Biochemist: The target is a SpoIIAA family protein from Saccharospirillaceae: MAKGDIALKLPERFDFNHYQTFTDDYQKALGNGSVTRLVLDFSTVVYLDSSAIGMINMMYKKAKDANKTVCIRGAKGVAYDLLKLANIQKLIPME

The starting antibody Fv, numbered sequentially along each chain, is: VH: EVQLVESGGGVVQPGGSLRLSCAASGFTSSISGIHWVRQAPGKGLEWVSVIIIGYSLTYYADSVKGRFSISRDDSKNSLYLQMNSLRTEDTALYYCAKLTYFYLEDQYDLGTVMDVWGQGTTVTVSS VL: QSVLTQPPSASGTPGQRVTISCSGSSSNIGFVAVNWYQQLPGTAPKLLIYSNNKRSSGVPDRFSGSKSGTSASLAISGLQSEDEADYYCAADVFSGDWVFGGGTKLTVL

Co-folded model of the target and the binder:
Amino acid sequence: MAKGDIALKLPERFDFNHYQTFTDDYQKALGNGSVTRLVLDFSTVVYLDSSAIGMINMMYKKAKDANKTVCIRGAKGVAYDLLKLANIQKLIPME
Amino acid sequence: EVQLVESGGGVVQPGGSLRLSCAASGFTSSISGIHWVRQAPGKGLEWVSVIIIGYSLTYYADSVKGRFSISRDDSKNSLYLQMNSLRTEDTALYYCAKLTYFYLEDQYDLGTVMDVWGQGTTVTVSS
Amino acid sequence: QSVLTQPPSASGTPGQRVTISCSGSSSNIGFVAVNWYQQLPGTAPKLLIYSNNKRSSGVPDRFSGSKSGTSASLAISGLQSEDEADYYCAADVFSGDWVFGGGTKLTVL
Repeated sequence: MAKGDIALKLPERFDFNHYQTFTDDYQKALGNGSVTRLVLDFSTVVYLDSSAIGMINMMYKKAKDANKTVCIRGAKGVAYDLLKLANIQKLIPME
Repeated sequence: EVQLVESGGGVVQPGGSLRLSCAASGFTSSISGIHWVRQAPGKGLEWVSVIIIGYSLTYYADSVKGRFSISRDDSKNSLYLQMNSLRTEDTALYYCAKLTYFYLEDQYDLGTVMDVWGQGTTVTVSS
Repeated sequence: QSVLTQPPSASGTPGQRVTISCSGSSSNIGFVAVNWYQQLPGTAPKLLIYSNNKRSSGVPDRFSGSKSGTSASLAISGLQSEDEADYYCAADVFSGDWVFGGGTKLTVL
């Protein structure tokens, strides 16, 4: 993890059930002056749905407004395929 | 074009078991997933379960968790819904329906629909 | 019981405009796309509207959909007798489950 990065670890089934936790986590990260980049950790994510894509987009918009960047790490399997289908890589680098 | 045909319905007593089949034909390589949806007599549609094909991921409605399970036989382009510990409230017409993704380009968003449905197979649970 | 609420019935006469509502919450309609399904008597459901307002293939343009806040609406203009059917709204996100509204029986008088 580079200096200024904060990792947000996502659950195995990333869906709207995690809306409040995810929102609280990234808002805390965005309010931290030492943070320059949010790292979405997909290493344990097995599935995500349309609500998860919406949550990621909302977070991206707020990060952009706060002059912070975002990346995705560890996406694999169907989670990776769904992120690609939604063209998330056009907004958020997938490393 | 994809076509879906359900079979395996019947009459069983409470506590019994049935295995439903969803046979797919046509351009089946395009199928991303299959839902099961049921409709009790005179009632609305109720989602039951889904399998995400390719990764064998399955999800179930709370009302059927632990009693129903999905399996598949790739050699026959068939999916099965194993229904155990059946209750009278499981009485319904059971449909299989194709999961299809759509992309919302202007919003970088993803959605799903059920765009192909079978004709259904009837399950009656009565003593 | 459905987390998406529809009126149980609606009616109109040929040529009228009828609107069917679908009320949800910020956790479903307020956040994800709404789809609509038509079920003609004795038949399987068929996809009518997807992505809030896009018509499925072969659906006449007298059918339209919209979404505002936590509510969605299906409108049928120029009502015809063959539009008599059950209509369901749906969203594919609620705690990872797929959900249908309770359905609306449309009667053409």

Structural biologist: All structures and changes in binding here are computed predictions, unconfirmed by measurement.

Biochemist: Light-chain Ser95, in CDR-L3, only grazes the target's Arg13, Asp15 and Asn17. Is the p.Ser95Ala variant a poorer binder than the starting design?

Structural biologist: Yes, it is predicted to be poorer, so the start remains the current lead. The variant has no reliable docking position, and such faint contacts don't explain why losing the hydroxyl matters.

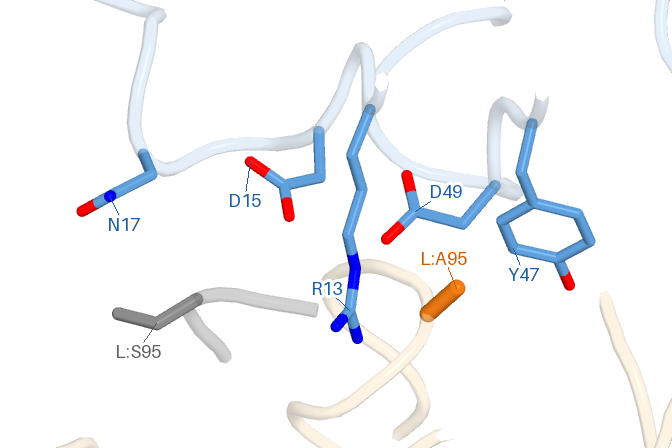
Light-chain p.Ser95Ala is overlaid on the earlier pose near target Arg13, Asp15 and Asn17, with the old side chain gray, the new one orange and target residues blue. Only one of the repeated predictions is pictured each time, with dashes for its possible hydrogen bonds; some don't hold up in repeat predictions, and the text doesn't count them.

Biochemist: Light-chain Asp92, in the same loop, hydrogen-bonds to target Ser50. Should p.Asp92Glu go into affinity maturation?

Structural biologist: Yes, it seems to boost predicted binding greatly and becomes the current lead. Glu92 instead lies against target Tyr47 and hydrogen-bonds to it. Heavy-chain Tyr101 does likewise, while heavy-chain Gln107 and Tyr108 lose some contacts. The longer side chain probably lets the interface resettle around Tyr47.

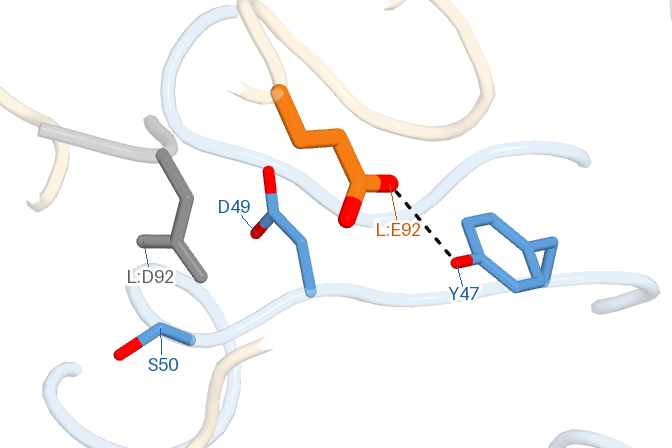
Light-chain p.Asp92Glu is shown with target Tyr47, Asp49 and Ser50.

Biochemist: Light-chain Ser95 now nestles against target Asp15, Tyr47, Leu48 and Asp49. Its backbone hydrogen-bonds to Arg13, Asp15 and Asp49, and its hydroxyl to Asp15. Is binding enhanced by p.Ser95Ala here?

Structural biologist: Yes, predicted binding is enhanced, and this becomes the current lead. Alanine gives up the hydroxyl's bond but keeps the backbone bonds and packing. A methyl may suit this snug site, which the residue scarcely reached in the starting design. The same substitution can thus cut both ways.

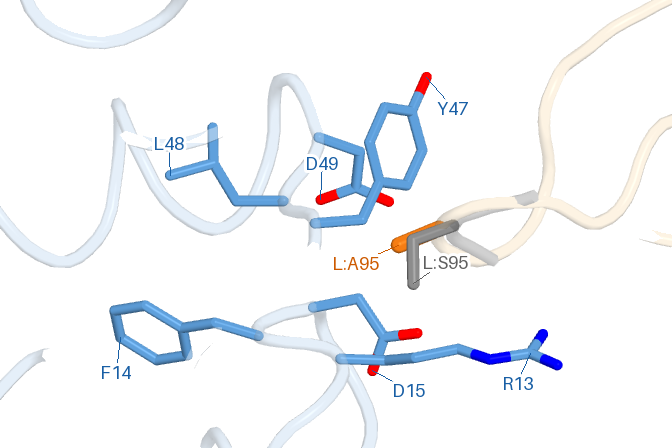
Light-chain p.Ser95Ala is shown with target Arg13, Asp15, Tyr47, Leu48 and Asp49.

Biochemist: Heavy-chain Tyr101, in CDR-H3, bonds to target Tyr47 and contacts Leu82 and Leu85; light-chain Phe94 rests on Asp15 and Asn17. How would you describe the impact of heavy-chain p.Tyr101Asn + light-chain p.Phe94Tyr?

Structural biologist: Strongly negative, most likely, going by the prediction. Asn101 merely brushes Leu85 and Asn87, and Tyr94 only skims Ser50 and Leu82. Both lose their former packing, so neither can be singled out.

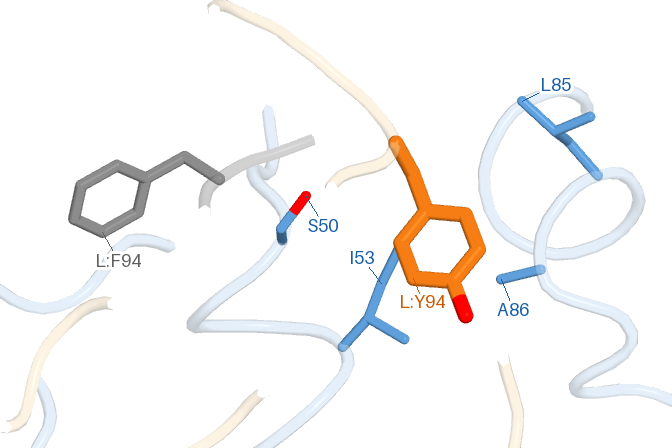
Light-chain p.Phe94Tyr is shown near target Ser50, Ile53 and Leu85, with the old binder overlaid on the new pose.

Biochemist: Heavy-chain Tyr59, in CDR-H2, lies against target Arg13 and Tyr47, and light-chain Phe31, in CDR-L1, against Phe16. Does heavy-chain p.Tyr59Lys + light-chain p.Phe31Leu gain or lose affinity?

Structural biologist: It loses much of its predicted affinity, and no dependable complex emerges. Lysine might be repelled by Arg13, and leucine lacks a ring to set against Phe16. Either could be responsible.

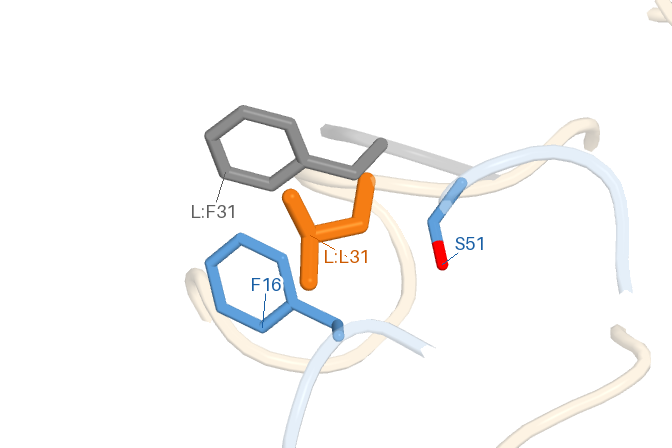
Light-chain p.Phe31Leu is overlaid on the earlier pose beside target Phe16 and Ser51.

Biochemist: Heavy-chain Leu110, in CDR-H3, touches target Ser50, Ile53 and Leu85, while Tyr101 meets Tyr47, Leu82 and Leu85. Tell me if heavy-chain p.Tyr101Val + p.Leu110Trp compromises binding.

Structural biologist: Yes, severely, in the model. Trp110 spreads onto Leu48, Asp49, Leu82 and Ala86 and bonds to Leu82's backbone, but Val101 keeps only Leu85. The tryptophan's extra contact may come with crowding, or may simply fail to offset the lost tyrosine.

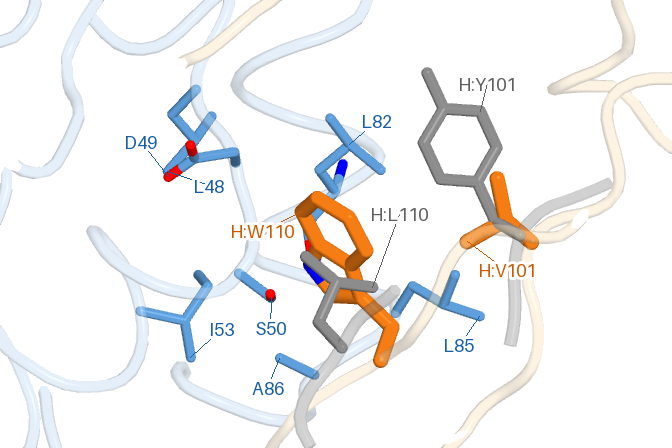
Heavy-chain p.Tyr101Val + p.Leu110Trp is shown with target Ser50, Ile53, Leu82 and Leu85.

Biochemist: Heavy-chain Tyr103, also in CDR-H3, covers target Leu85 and Ala86 and bonds to Ala86's backbone. Is p.Tyr103Phe a poorer binder than the current lead?

Structural biologist: No, it is predicted to be equivalent, and the lead stands. Phenylalanine keeps the packing and adds Asn87, so the hydroxyl appears dispensable.

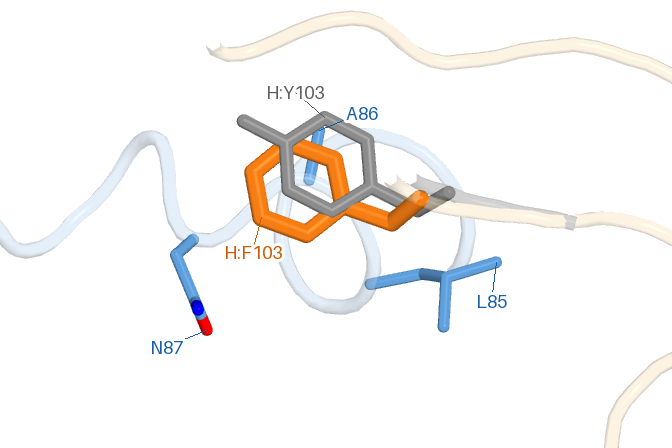
Heavy-chain p.Tyr103Phe is shown with target Leu85, Ala86 and Asn87.

Biochemist: Heavy-chain Tyr55, in CDR-H2, sits on target Gly77, Val78 and Asp81, hydrogen-bonding to the last. Should p.Tyr55Arg go into affinity maturation?

Structural biologist: No, it seems to undermine predicted binding badly, leaving the docking uncertain. Arginine could in principle pair with Asp81, but a flexible, charged chain probably cannot replace a flat ring over Gly77 and Val78.

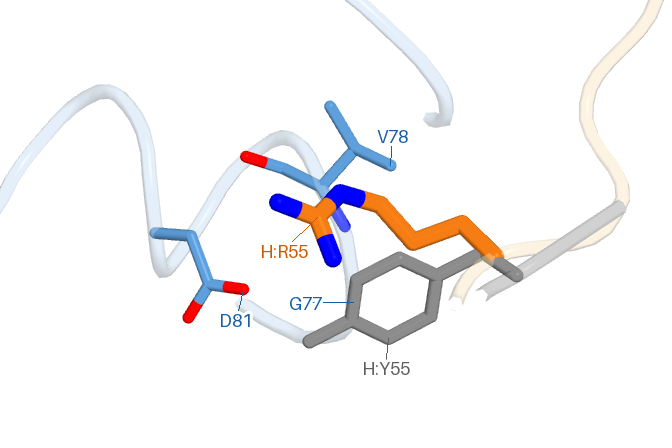
Heavy-chain p.Tyr55Arg is overlaid on the earlier pose by target Gly77, Val78 and Asp81.

Biochemist: With that same tyrosine and its contacts as the baseline, is binding enhanced by heavy-chain p.Tyr55Asn?

Structural biologist: No, predicted binding is sharply diminished, again without a trustworthy pose. Asparagine can donate a hydrogen bond, but is probably too short to cover Val78 and reach Asp81.

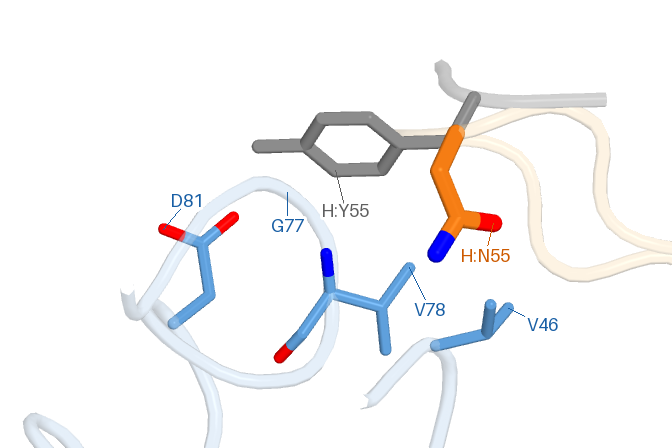
Heavy-chain p.Tyr55Asn is overlaid on the earlier pose by target Gly77, Val78 and Asp81.

Biochemist: Heavy-chain Asp109, in CDR-H3, has no lasting target contact, whereas Tyr101 engages Tyr47, Leu82 and Leu85. What is the impact of heavy-chain p.Tyr101His + p.Asp109Gly?

Structural biologist: Positive, most likely; predicted binding improves, making this the current lead. His101 retains only Leu82, and Gly109 grazes Ile53, Asn57 and Ala86. Heavy-chain Tyr108 gains Ser50, while light-chain Glu92 loses its bond to Tyr47. These contacts don't explain the gain. Histidine keeps a ring, unlike asparagine or valine, and glycine may relax the loop, but their contributions can't be separated.

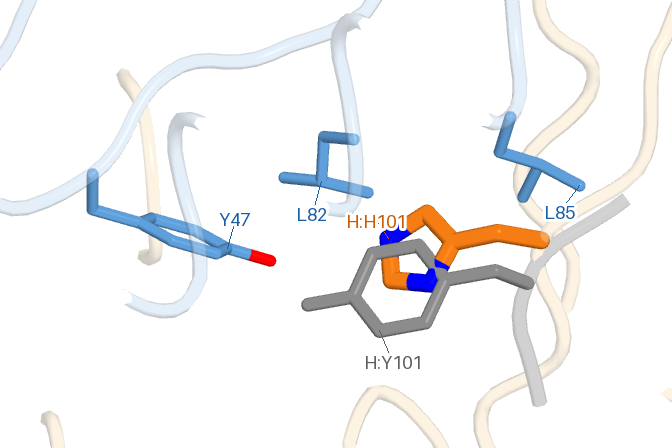
Heavy-chain p.Tyr101His is shown with target Tyr47, Leu82 and Leu85.

Biochemist: Starting from that contact between heavy-chain Tyr108 and target Ser50, does p.Tyr108His gain or lose affinity?

Structural biologist: Neither; predicted affinity is conserved, and the lead is unchanged. His108 just brushes Ile53, while heavy-chain Ile31 picks up Leu82. The tyrosine's contact with Ser50 probably contributes little.

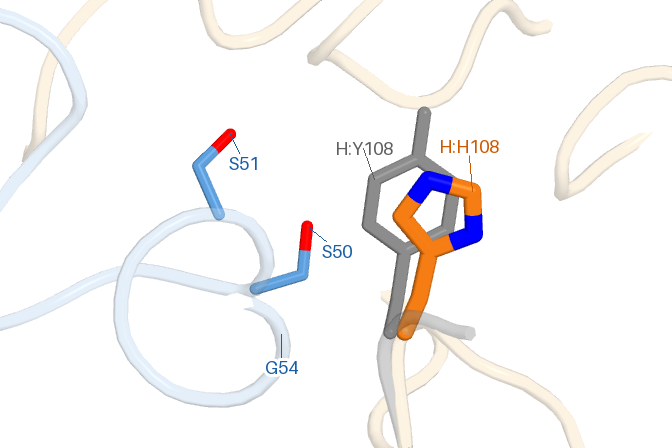
Heavy-chain p.Tyr108His is shown with target Ser50, Ser51 and Gly54.

Biochemist: Heavy-chain Tyr55 still covers target Gly77 and Val78 and bonds to Asp81, and Tyr108 touches Ser50. Tell me if heavy-chain p.Tyr55Leu + p.Tyr108Glu compromises binding.

Structural biologist: Yes, predicted binding is heavily compromised, with no convincing placement. Leucine cannot bond to Asp81, and the earlier results make position 55 the natural suspect, though the new charge at 108 may also hurt.

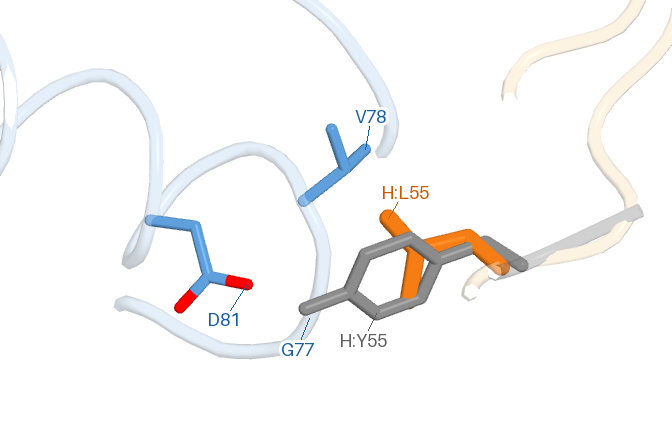
Heavy-chain p.Tyr55Leu is overlaid on the earlier pose by target Gly77, Val78 and Asp81.

Biochemist: Light-chain Ala95 fits against target Asp15, Tyr47, Leu48 and Asp49, with backbone bonds to Arg13, Asp15 and Asp49. Is p.Ala95Pro a poorer binder?

Structural biologist: Yes, far poorer by prediction, and its orientation is unresolved. Proline lacks an amide hydrogen and restricts the backbone, which probably disrupts that bonding network.

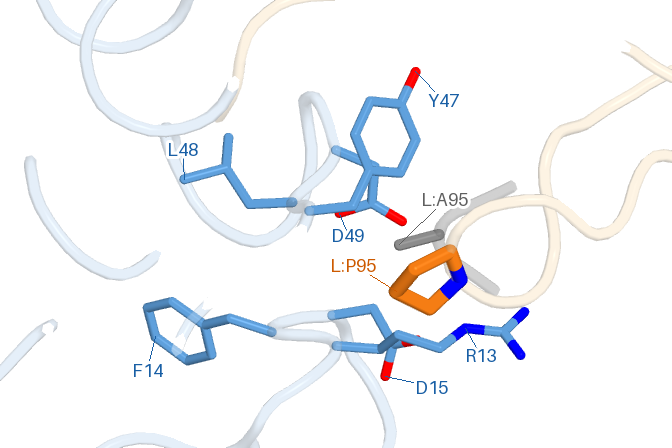
Light-chain p.Ala95Pro is overlaid on the earlier pose among target Arg13, Asp15, Tyr47 and Asp49.

Biochemist: Heavy-chain Thr112, in CDR-H3, hardly reaches target Ser50, and light-chain Glu92 now presses against Asp49, a like charge. Should heavy-chain p.Thr112Gln + light-chain p.Glu92Arg go into affinity maturation?

Structural biologist: No, the pair seems to undermine predicted binding drastically, and no credible complex forms. Arginine would complement Asp49's charge, but both replacements are larger and either may crowd this region.

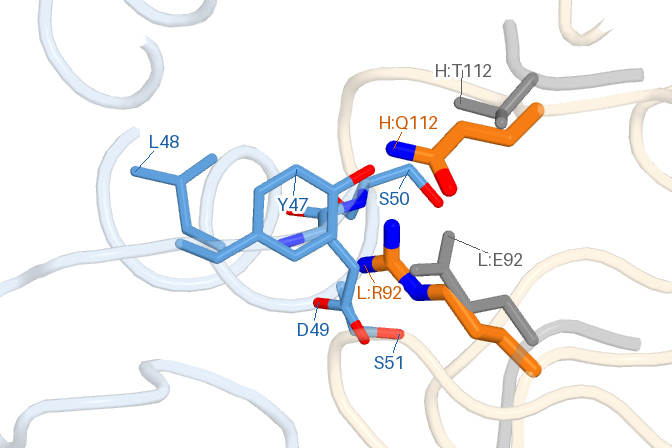
Heavy-chain p.Thr112Gln + light-chain p.Glu92Arg is overlaid on the earlier pose near target Tyr47, Asp49 and Ser50.

Biochemist: Heavy-chain Phe102, in CDR-H3, skims target Leu85, while Tyr55 holds Gly77, Val78 and Asp81. Is binding enhanced by heavy-chain p.Tyr55Asn + p.Phe102Leu?

Structural biologist: No, it is greatly diminished in the model. The antibody shifts: Asn55 meets Asn17 and bonds to its backbone, and Leu102 makes no consistent contact. Heavy-chain Ser30 and Ile31 leave Asp81, and Leu57 leaves Tyr47. Since p.Tyr55Asn alone fared badly in the previous lead, losing that anchor is the likelier cause.

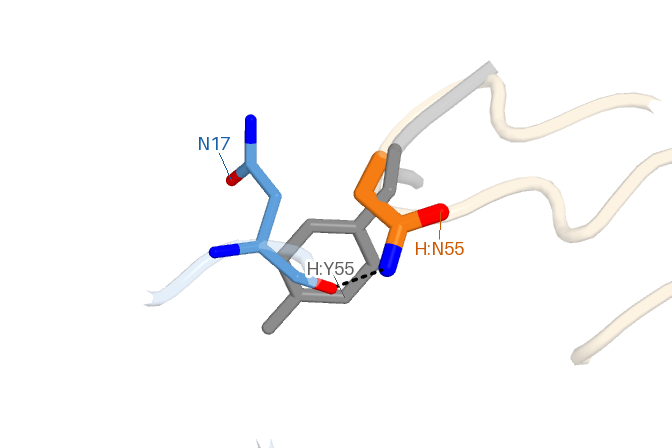
Heavy-chain p.Tyr55Asn is shown with target Asn17, with the old binder overlaid on the new pose.

Biochemist: Back at light-chain Ala95, tucked between target Asp15 and Asp49, what is the impact of p.Ala95Arg?

Structural biologist: Very negative, most likely, as the prediction has it, with no secure pose. Despite the acidic neighbors, there is probably no room for arginine where the backbone approaches so closely.

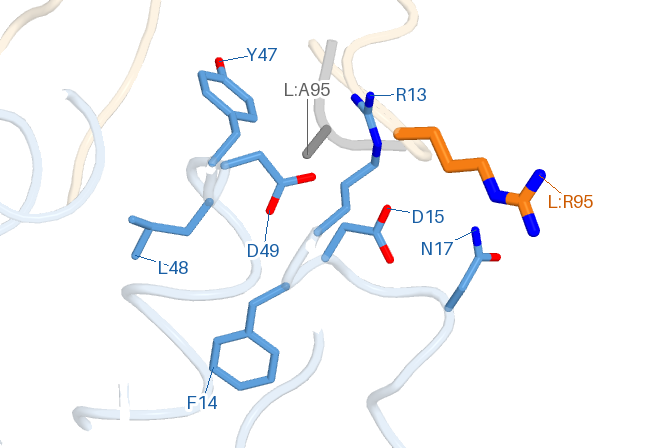
Light-chain p.Ala95Arg is shown with target Arg13, Asp15, Tyr47 and Asp49.

Biochemist: Heavy-chain Tyr59 rests on target Arg13 and Tyr47, and light-chain Val32, in CDR-L1, grazes Ser51. Does heavy-chain p.Tyr59Gln + light-chain p.Val32Pro gain or lose affinity?

Structural biologist: It loses a great deal of predicted affinity and finds no settled position. Both designs lacking the ring at 59 suffer, but each carries another substitution, and here proline could distort CDR-L1.

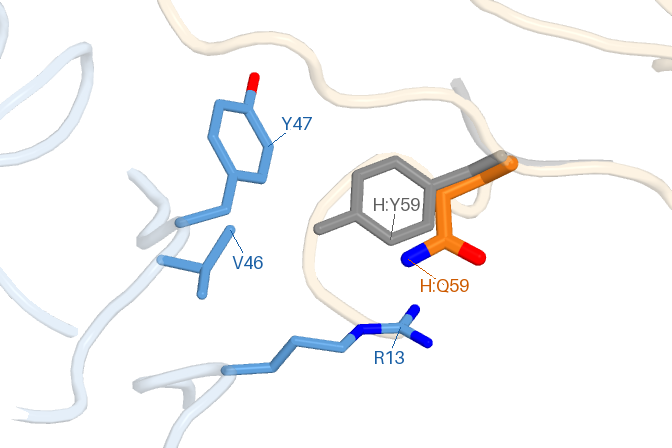
Heavy-chain p.Tyr59Gln is overlaid on the earlier pose by target Arg13, Val46 and Tyr47.

Biochemist: Heavy-chain Ser30, in CDR-H1, hydrogen-bonds to target Asp81. Tell me if p.Ser30Arg compromises binding.

Structural biologist: No, predicted binding is intact but no better, so the lead stays. Arg30 only brushes Asp81, forming no salt bridge. Heavy-chain Ile52 and Leu57 gain Val78, and light-chain Glu92 regains its bond to Tyr47, perhaps offsetting the serine's loss.

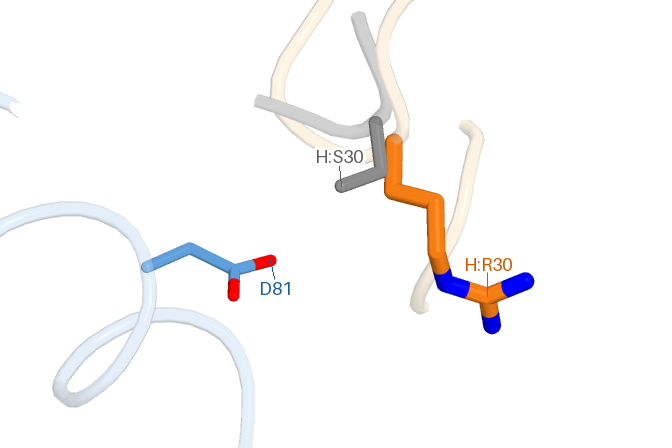
Heavy-chain p.Ser30Arg is shown with target Asp81.

Biochemist: Which design is best overall?

Structural biologist: The one combining light-chain p.Asp92Glu + p.Ser95Ala with heavy-chain p.Tyr101His + p.Asp109Gly. It has a confidently modelled interface and is predicted to bind far better than the start. Its sequence is: VH: EVQLVESGGGVVQPGGSLRLSCAASGFTSSISGIHWVRQAPGKGLEWVSVIIIGYSLTYYADSVKGRFSISRDDSKNSLYLQMNSLRTEDTALYYCAKLTHFYLEDQYGLGTVMDVWGQGTTVTVSS VL: QSVLTQPPSASGTPGQRVTISCSGSSSNIGFVAVNWYQQLPGTAPKLLIYSNNKRSSGVPDRFSGSKSGTSASLAISGLQSEDEADYYCAAEVFAGDWVFGGGTKLTVL

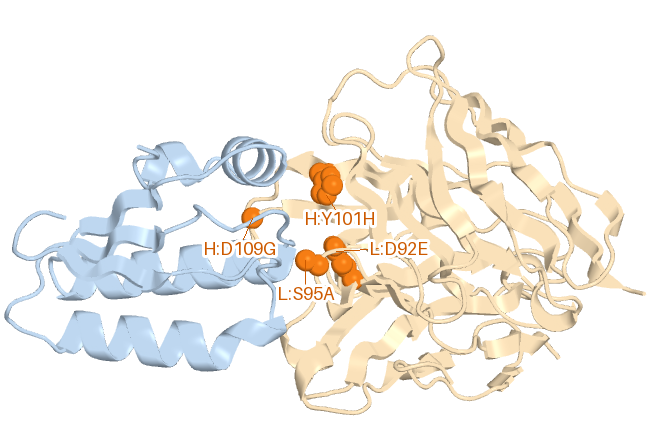
The whole final complex is shown with the target pale blue, the binder pale orange and side chains differing from the start as orange spheres.

Biochemist: What does this target want from a binder?

Structural biologist: The predictions favor a close approach by CDR-L3 to target Arg13, Asp15, Tyr47 and Asp49. That means glutamate at light-chain 92 and, with it in place, alanine at 95, whose backbone does the hydrogen bonding. Light-chain Asp97 adds a salt bridge to Arg13.

They also favor tyrosine at heavy-chain 55, covering target Gly77 and Val78 while bonding to Asp81. Rings at heavy-chain 59 against Arg13 and Tyr47, and at light-chain 31 against Phe16, look worth keeping, though neither is changed alone. In CDR-H3, His101 paired with Gly109 is preferred, with His101 and Leu110 meeting the target's hydrophobic Ile53, Leu82 and Leu85. Heavy-chain 30, 103 and 108 tolerate some change.

The predictions argue against replacing heavy-chain Tyr55, putting proline or bulk at light-chain 95, or adding arginine merely because a target aspartate is nearby.